Biochemist: The target is a catechol 2,3-dioxygenase-like enzyme of the lactoylglutathione lyase family, from Actinomycetes. Its sequence is: MNPQPRFTLAATTLDAPDAHELAQFYQGLLGWPMRKVEPGWVEIAPPDGSPGLSFQTEPLFARPRWPSTRSEQQMMMHLDIEVNDLSSAVEHALALGATVADFQPQDDVRVLFDPAGHPFCLFVRTGPSA

The binder is an antibody Fv, starting as: VH: QVQLVQSGAEVKKPGSSVKVSCKASGYAFSNSLLSWVRQAPGQGLEYLGFILPIEDLRNYNEKFKGRVTITADKSTSTAYMELSSLRSEDTAVYYCARLLPNTDDERHRAVWGQGTMVTVSS VL: DVVMTQSPLSLPVTLGQPASISCRSSQSLLLNGSNTNLNWFQQRPGQSPRRLIYKASNRDSGVPDRFSGSGSGTDFTLKISRVEAEDVGVYYCMQSVQLRPTFGQGTKLEIK

In silico complex, binder last:
Amino acid sequence: MNPQPRFTLAATTLDAPDAHELAQFYQGLLGWPMRKVEPGWVEIAPPDGSPGLSFQTEPLFARPRWPSTRSEQQMMMHLDIEVNDLSSAVEHALALGATVADFQPQDDVRVLFDPAGHPFCLFVRTGPSA
Amino acid sequence: QVQLVQSGAEVKKPGSSVKVSCKASGYAFSNSLLSWVRQAPGQGLEYLGFILPIEDLRNYNEKFKGRVTITADKSTSTAYMELSSLRSEDTAVYYCARLLPNTDDERHRAVWGQGTMVTVSS
Amino acid sequence: DVVMTQSPLSLPVTLGQPASISCRSSQSLLLNGSNTNLNWFQQRPGQSPRRLIYKASNRDSGVPDRFSGSGSGTDFTLKISRVEAEDVGVYYCMQSVQLRPTFGQGTKLEIK
Repeated sequence: MNPQPRFTLAATTLDAPDAHELAQFYQGLLGWPMRKVEPGWVEIAPPDGSPGLSFQTEPLFARPRWPSTRSEQQMMMHLDIEVNDLSSAVEHALALGATVADFQPQDDVRVLFDPAGHPFCLFVRTGPSA
Repeated sequence: QVQLVQSGAEVKKPGSSVKVSCKASGYAFSNSLLSWVRQAPGQGLEYLGFILPIEDLRNYNEKFKGRVTITADKSTSTAYMELSSLRSEDTAVYYCARLLPNTDDERHRAVWGQGTMVTVSS
Repeated sequence: DVVMTQSPLSLPVTLGQPASISCRSSQSLLLNGSNTNLNWFQQRPGQSPRRLIYKASNRDSGVPDRFSGSGSGTDFTLKISRVEAEDVGVYYCMQSVQLRPTFGQGTKLEIK
């Protein structure tokens, strides 16, 4: 029997009006170094080689609407980023150019928009840890 | 329609405190930075501080640290600015304002309250 | 703190003529190496301020196209192509690169 094909997730790619601007936001937020910088394409990744984020300039980029409507651009996907403290993490994200979403469904999650308008979540794990 | 409606004018003696209210409507009050700015007669705009109500995140201009307190009541969508140990140079119009975000989206555009005149005199 | 310096502080202008107001910051207003978070506000006599320009060059909703902003880094300009009587008031620049913004001193625009 042949072994199963191997799949390794290399990165998640985000579209933006300007890939470099959006990459700089996430570099400041996550502290990940840039791995590749080209016209319209930037990659950041953790130093340990685990999967990172890629950014692609899309000239027809439309800002997603969240919560979704039938007639407007949906977010489709979003990032969930675990943090150690919501208040300080939100302050840090705001300083980098994020905004807080009008709708907040949970107390232990904060939904923000990055500078391109992608929704993303900052969260803490609730309850006692092991 | 986004609105910020402030409490009425106040006359105070030196050494006392003043608390100005700002009632917000037409937007998600808890999720936006709300700023306080003052303007002495014939003078420019001076930033006092902000609150982000959902996180109770507060930041004050160092000039006023220790004398200014900014609070919010999320259930009534009302922010408050209290200035203590008043002096004659605190005579000013006090504004609440949404100064963010850097977009023209109606839910996120800049909006100012009508202002509250605070007069400090003996 | 980022110090914002406006010039001129007083600007008498003939009706229908152009006007130009400068704003300089004590440090670069580029956010993460891109886009300038510089705002312009107008305050008409007896009124609250109103935003005209955000991100140095974008007009806010409902602002006439005779207003334009330009500049990058530390040097910024607000222009009025043809001054109208309703443009009388004080104009302020404001940086919002930091969470705690700072204002310029204001420029009082008057009709000669």

How does it sit on the target?

Structural biologist: All the structures and binding outcomes here come from computation, with nothing measured. I number sequentially along each chain and call the binder's residues heavy or light.

In heavy CDR1, N31 hydrogen-bonds to the backbone of the target's loop residues A101 and D102. In heavy CDR2, I54 and E55 meet target R110, while L57 rests against target E91. Light CDR1 reaches target E21, Q24 and L96, and light L99 lies against target L94 and A95.

Biochemist: What does light G33N do to affinity?

Structural biologist: Predicted affinity decreases. This CDR1 glycine only grazes target Q24, and the mutant has no reliable pose from which to read new contacts. Glycine may allow a loop shape that asparagine supports less well. The starting design remains the incumbent, our best so far.

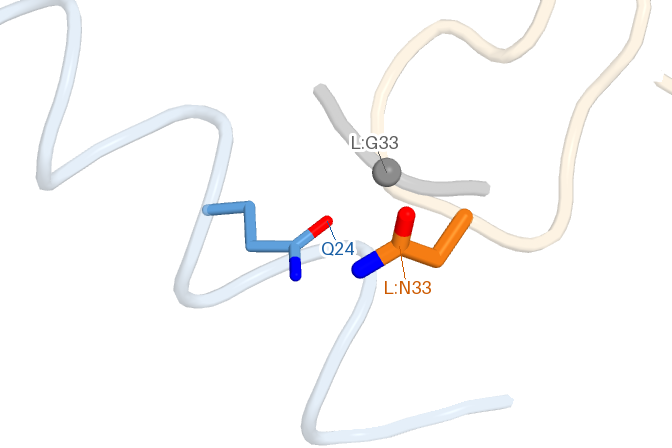
Light G33N is laid onto the earlier pose near target Q24, with the old residue gray, the new one orange and the target's residues blue. Each close-up shows one of several predicted models, with close polar atoms joined by dashes; the text goes by what most predictions agree on, which may be fewer bonds.

Biochemist: Does heavy H108K strengthen the binder's hold?

Structural biologist: No, modelled binding gets weaker. The histidine in heavy CDR3 brushes target D102. Lysine might seem a natural partner for that acid, but the mutant cannot be placed with confidence. Perhaps the ring helps shape the loop in a way a flexible chain cannot.

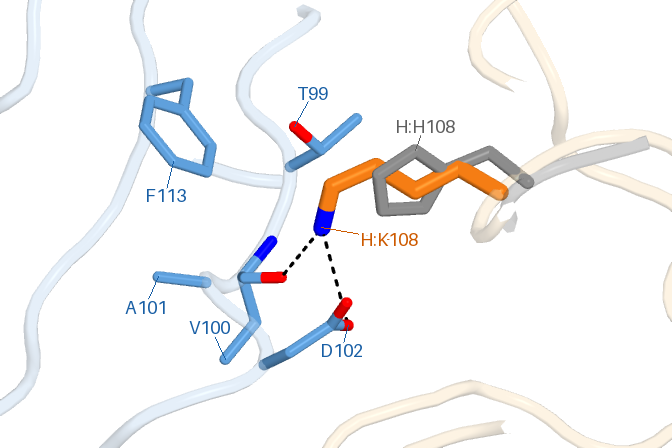
Heavy H108K is shown with target T99, V100, A101, D102 and F113.

Biochemist: Should heavy R107Y bind worse than the incumbent?

Structural biologist: Yes, it is predicted to bind worse. This CDR3 arginine sits near target R65, another positive charge. Tyrosine would remove that repulsion, yet the mutant's placement is uncertain, and these contacts do not explain the loss.

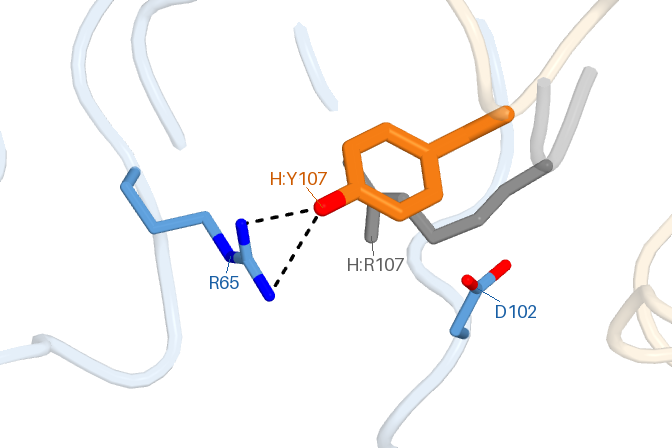
Heavy R107Y is shown with target R65 and D102.

Biochemist: How does heavy N31K affect affinity?

Structural biologist: Computed affinity falls. The asparagine lies against target V100 and D102 and bonds to the backbone of A101 and D102. With lysine, no dependable pose emerges. A short amide can both donate and accept hydrogen bonds, which probably suits this exposed backbone better than a long, charged chain.

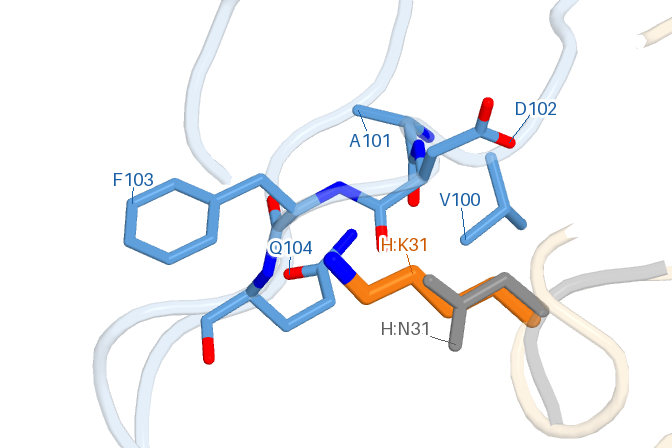
Heavy N31K is laid onto the earlier pose beside target V100 through Q104.

Biochemist: Does light V97I tighten binding?

Structural biologist: Yes, it is predicted to, and this mutant becomes the incumbent. Valine and isoleucine at this CDR3 position both just skim target A95, so direct contact does not explain the gain. Elsewhere, heavy R107 no longer sits close to target R65. The added bulk may subtly adjust the loops, though that is an inference.

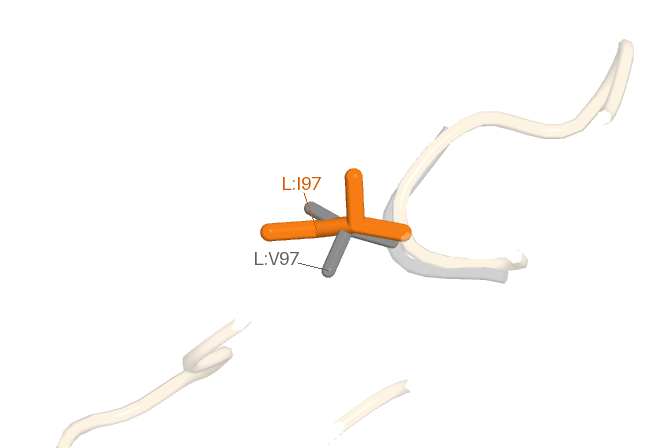
Light V97I is shown with no target residue close enough to draw.

Biochemist: Would you expect heavy L57Y to bind worse than that incumbent?

Structural biologist: Yes, far worse by prediction. Leucine rests against E91 on a target helix, whereas the tyrosine mutant finds no convincing position. The larger, rigid ring may fit poorly against the helix surface.

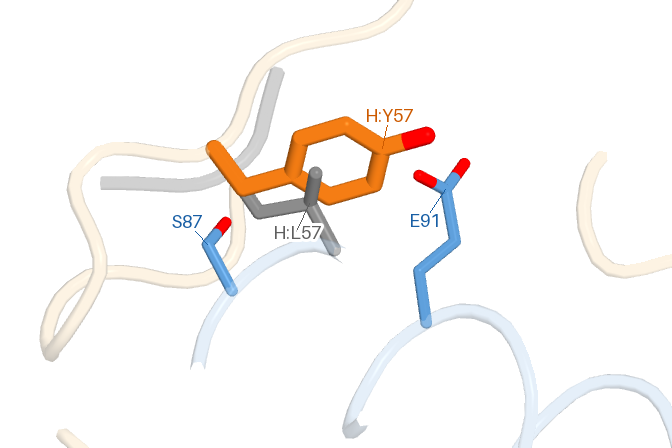
Heavy L57Y is laid onto the earlier pose near target S87 and E91.

Biochemist: What is the effect of heavy E55Q?

Structural biologist: Predicted affinity drops sharply. Glutamate nestles against target L86, S87 and V90 and forms a salt bridge with R110, on a strand. The mutant gives no trustworthy pose. Since glutamine is almost the same size but neutral, the charge is the likely requirement.

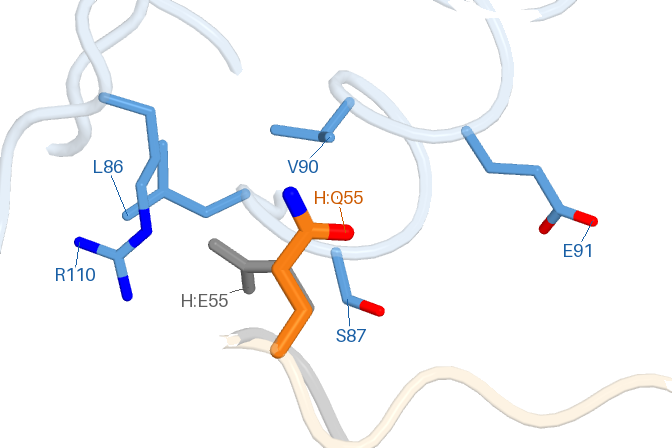
Heavy E55Q is laid onto the earlier pose among target L86, S87, V90, E91 and R110.

Biochemist: Does heavy E55N strengthen the hold?

Structural biologist: No, modelled binding is far weaker, and the arrangement of the complex is unresolved. Asparagine lacks the charge that pairs with target R110 and has less reach toward the helix at S87 and V90. Both amide replacements point to the value of the salt bridge.

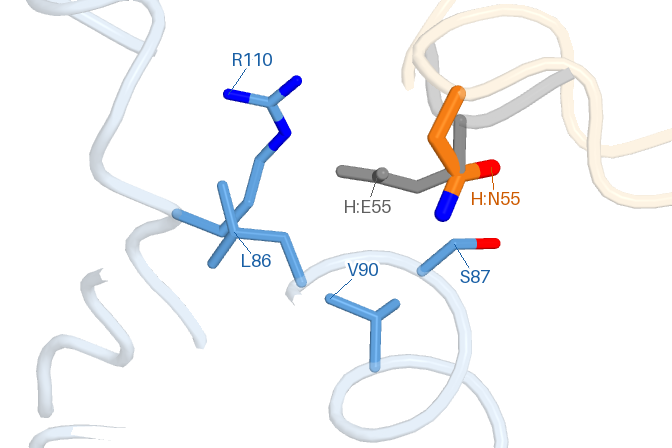
Heavy E55N is laid onto the earlier pose among target L86, S87, V90 and R110.

Biochemist: Should heavy S32H bind worse than the incumbent?

Structural biologist: No, it is expected to bind better, and it joins light V97I in the new incumbent. Serine at this CDR1 position makes no consistent target contact, while histidine hydrogen-bonds to target D102, probably thanks to its longer reach. Heavy P101 also gains contact with target T99, and heavy H108 loses a hydrogen bond it makes to D102 in the preceding incumbent. The acid thus changes partners, and the benefit may come from the whole rearrangement.

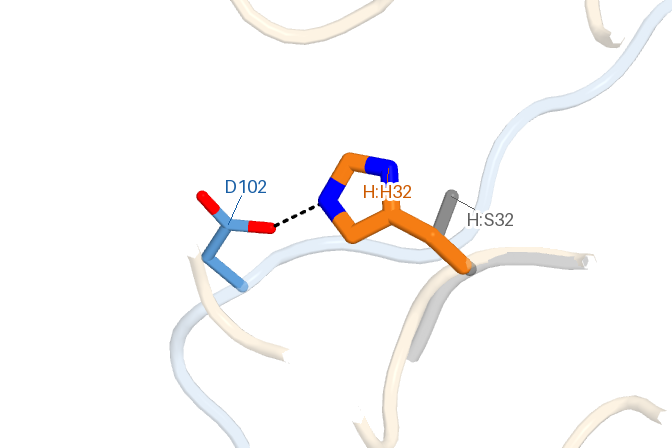
Heavy S32H is shown with target D102.

Biochemist: How does affinity respond to heavy I54G?

Structural biologist: Computed affinity falls steeply. Isoleucine lies against target Q104 and R110, and with glycine the binder has no well-defined placement. Removing the side chain presumably takes away that packing surface and may also loosen heavy CDR2 right beside E55.

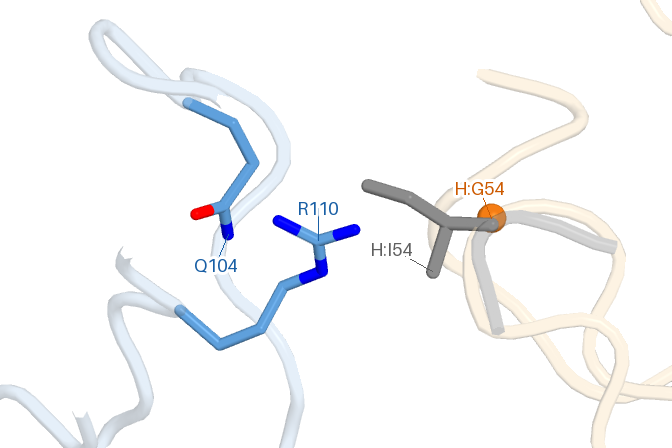
Heavy I54G is laid onto the earlier pose near target Q104 and R110.

Biochemist: Does light N32L improve the grip?

Structural biologist: No, predicted binding gets much weaker. This CDR1 asparagine touches the target's helical E21 and Q24 and hydrogen-bonds to the backbone of target L96. The mutant's contacts cannot be read reliably. Leucine is similar in size, but its side chain cannot hydrogen-bond, which suggests the polar amide matters.

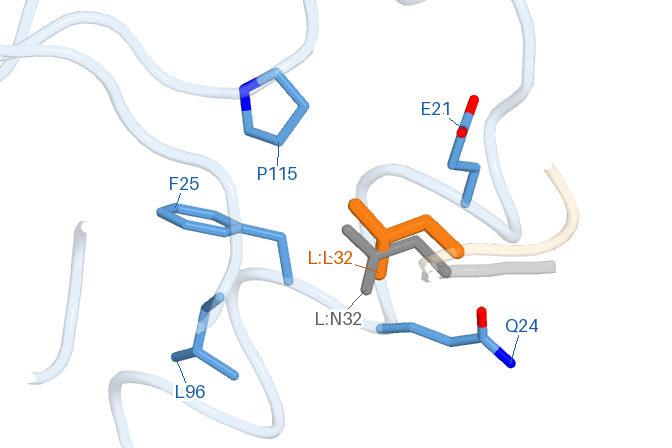
Light N32L is shown with target E21, Q24, F25, L96 and P115.

Biochemist: Is heavy L57N likely to bind worse than the incumbent?

Structural biologist: Yes, the prediction is far worse. Leucine's contact with target E91 gives way to an uncertain pose. Although glutamate ends in a charge, its stem offers nonpolar surface. Taken with the tyrosine result, this suggests a preference for a medium-sized aliphatic side chain here.

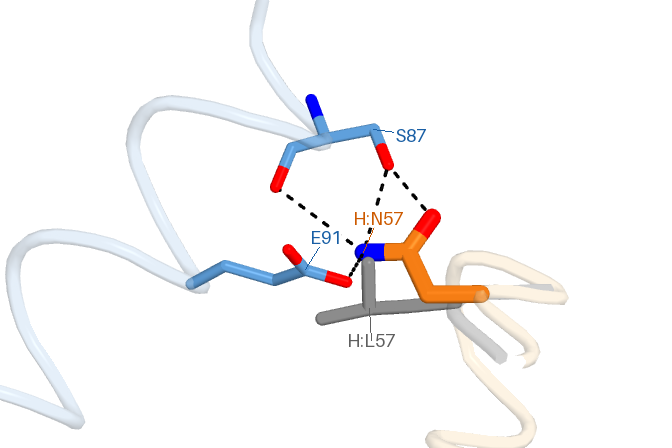
Heavy L57N is shown with target S87 and E91.

Biochemist: What does light S34K do to affinity?

Structural biologist: Predicted affinity increases, so the replacement is carried into the incumbent. Serine at this CDR1 position hydrogen-bonds to target E21. Lysine instead lies along both E21 and the target's loop residue D18, forming a salt bridge with D18. A long, positive side chain plausibly suits this acidic patch. Nearby, light L31 gains contact with target L96, and light N32 with target F25.

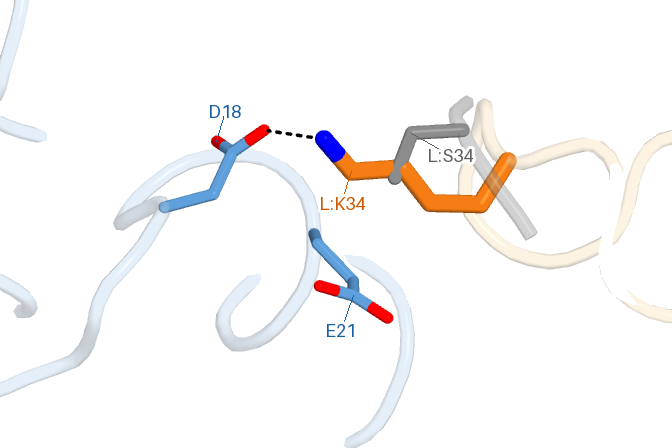
Light S34K is shown with target D18 and E21.

Biochemist: Does light K34R strengthen binding?

Structural biologist: No, it is modelled as weaker, and lysine stays. Arginine keeps the contacts with target D18 and E21, including the D18 salt bridge. The mutant even adds hydrogen bonds from the light G33 backbone to target Q24 and from light N35 to E21, plus contact between heavy N31 and target V100. The contacts do not explain the decline, but positive charge alone seems insufficient to match lysine.

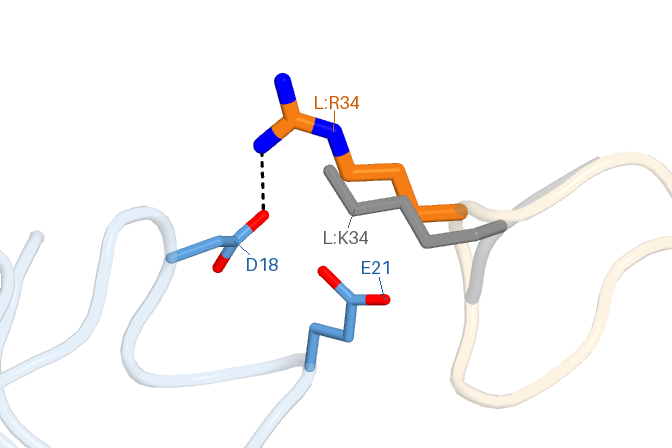
Light K34R is shown with target D18 and E21.

Biochemist: Should heavy I54L bind worse than the incumbent?

Structural biologist: No, it is predicted to bind about the same, and the incumbent keeps isoleucine. Leucine meets the same target residues, Q104 and R110, although heavy E55 loses touch with target V90. Set beside the glycine mutant, this suggests that hydrophobic bulk matters more than where the chain branches.

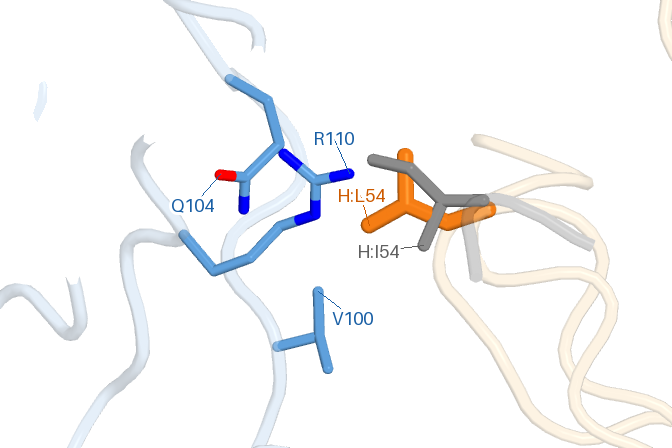
Heavy I54L is shown with target V100, Q104 and R110.

Biochemist: Which design comes out best overall?

Structural biologist: The one carrying light V97I, heavy S32H and light S34K. It is predicted to bind far better than the start, with moderate confidence in the modelled interface. Its sequence is: VH: QVQLVQSGAEVKKPGSSVKVSCKASGYAFSNHLLSWVRQAPGQGLEYLGFILPIEDLRNYNEKFKGRVTITADKSTSTAYMELSSLRSEDTAVYYCARLLPNTDDERHRAVWGQGTMVTVSS VL: DVVMTQSPLSLPVTLGQPASISCRSSQSLLLNGKNTNLNWFQQRPGQSPRRLIYKASNRDSGVPDRFSGSGSGTDFTLKISRVEAEDVGVYYCMQSIQLRPTFGQGTKLEIK

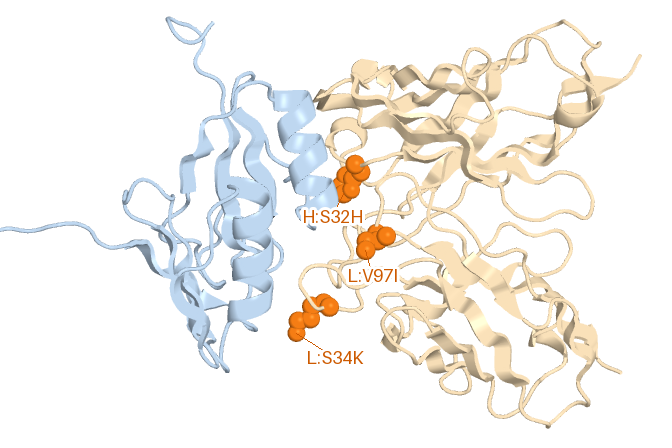
The whole final complex is shown with the target pale blue, the binder pale orange and the side chains that differ from the start as orange spheres.

Biochemist: So what does this target want from a binder?

Structural biologist: Around target R110 and the neighboring helix, the predictions favor a negative glutamate at heavy 55, flanked by aliphatic side chains: isoleucine or leucine at heavy 54, and leucine at heavy 57.

At the target's D102 loop they favor hydrogen-bonding partners, asparagine at heavy 31 and histidine at heavy 32. Heavy CDR3 supports this region in the final model. Heavy P101 and H108 rest on target T99, heavy D105 pairs with target R63, and heavy R107 forms a salt bridge with D102 despite lying near the like charge of R63.

On the light chain, they favor asparagine at 32 for the target's backbone at F25 and L96, and lysine at 34 for the acidic patch at D18 and E21. Isoleucine is preferred at light 97, apparently for indirect reasons. Light L99 covers target E91, L94 and A95, though no replacement tests it.

The largest predicted penalties come from neutralizing heavy E55, stripping the side chain from heavy I54, putting tyrosine or asparagine at heavy 57, and swapping light N32 for leucine. The predictions also disfavor lysine at heavy 31 or 108, tyrosine at heavy 107, asparagine at light 33, and arginine in place of light K34. Matching a nearby charge seems to help only when the side chain's shape also suits the site.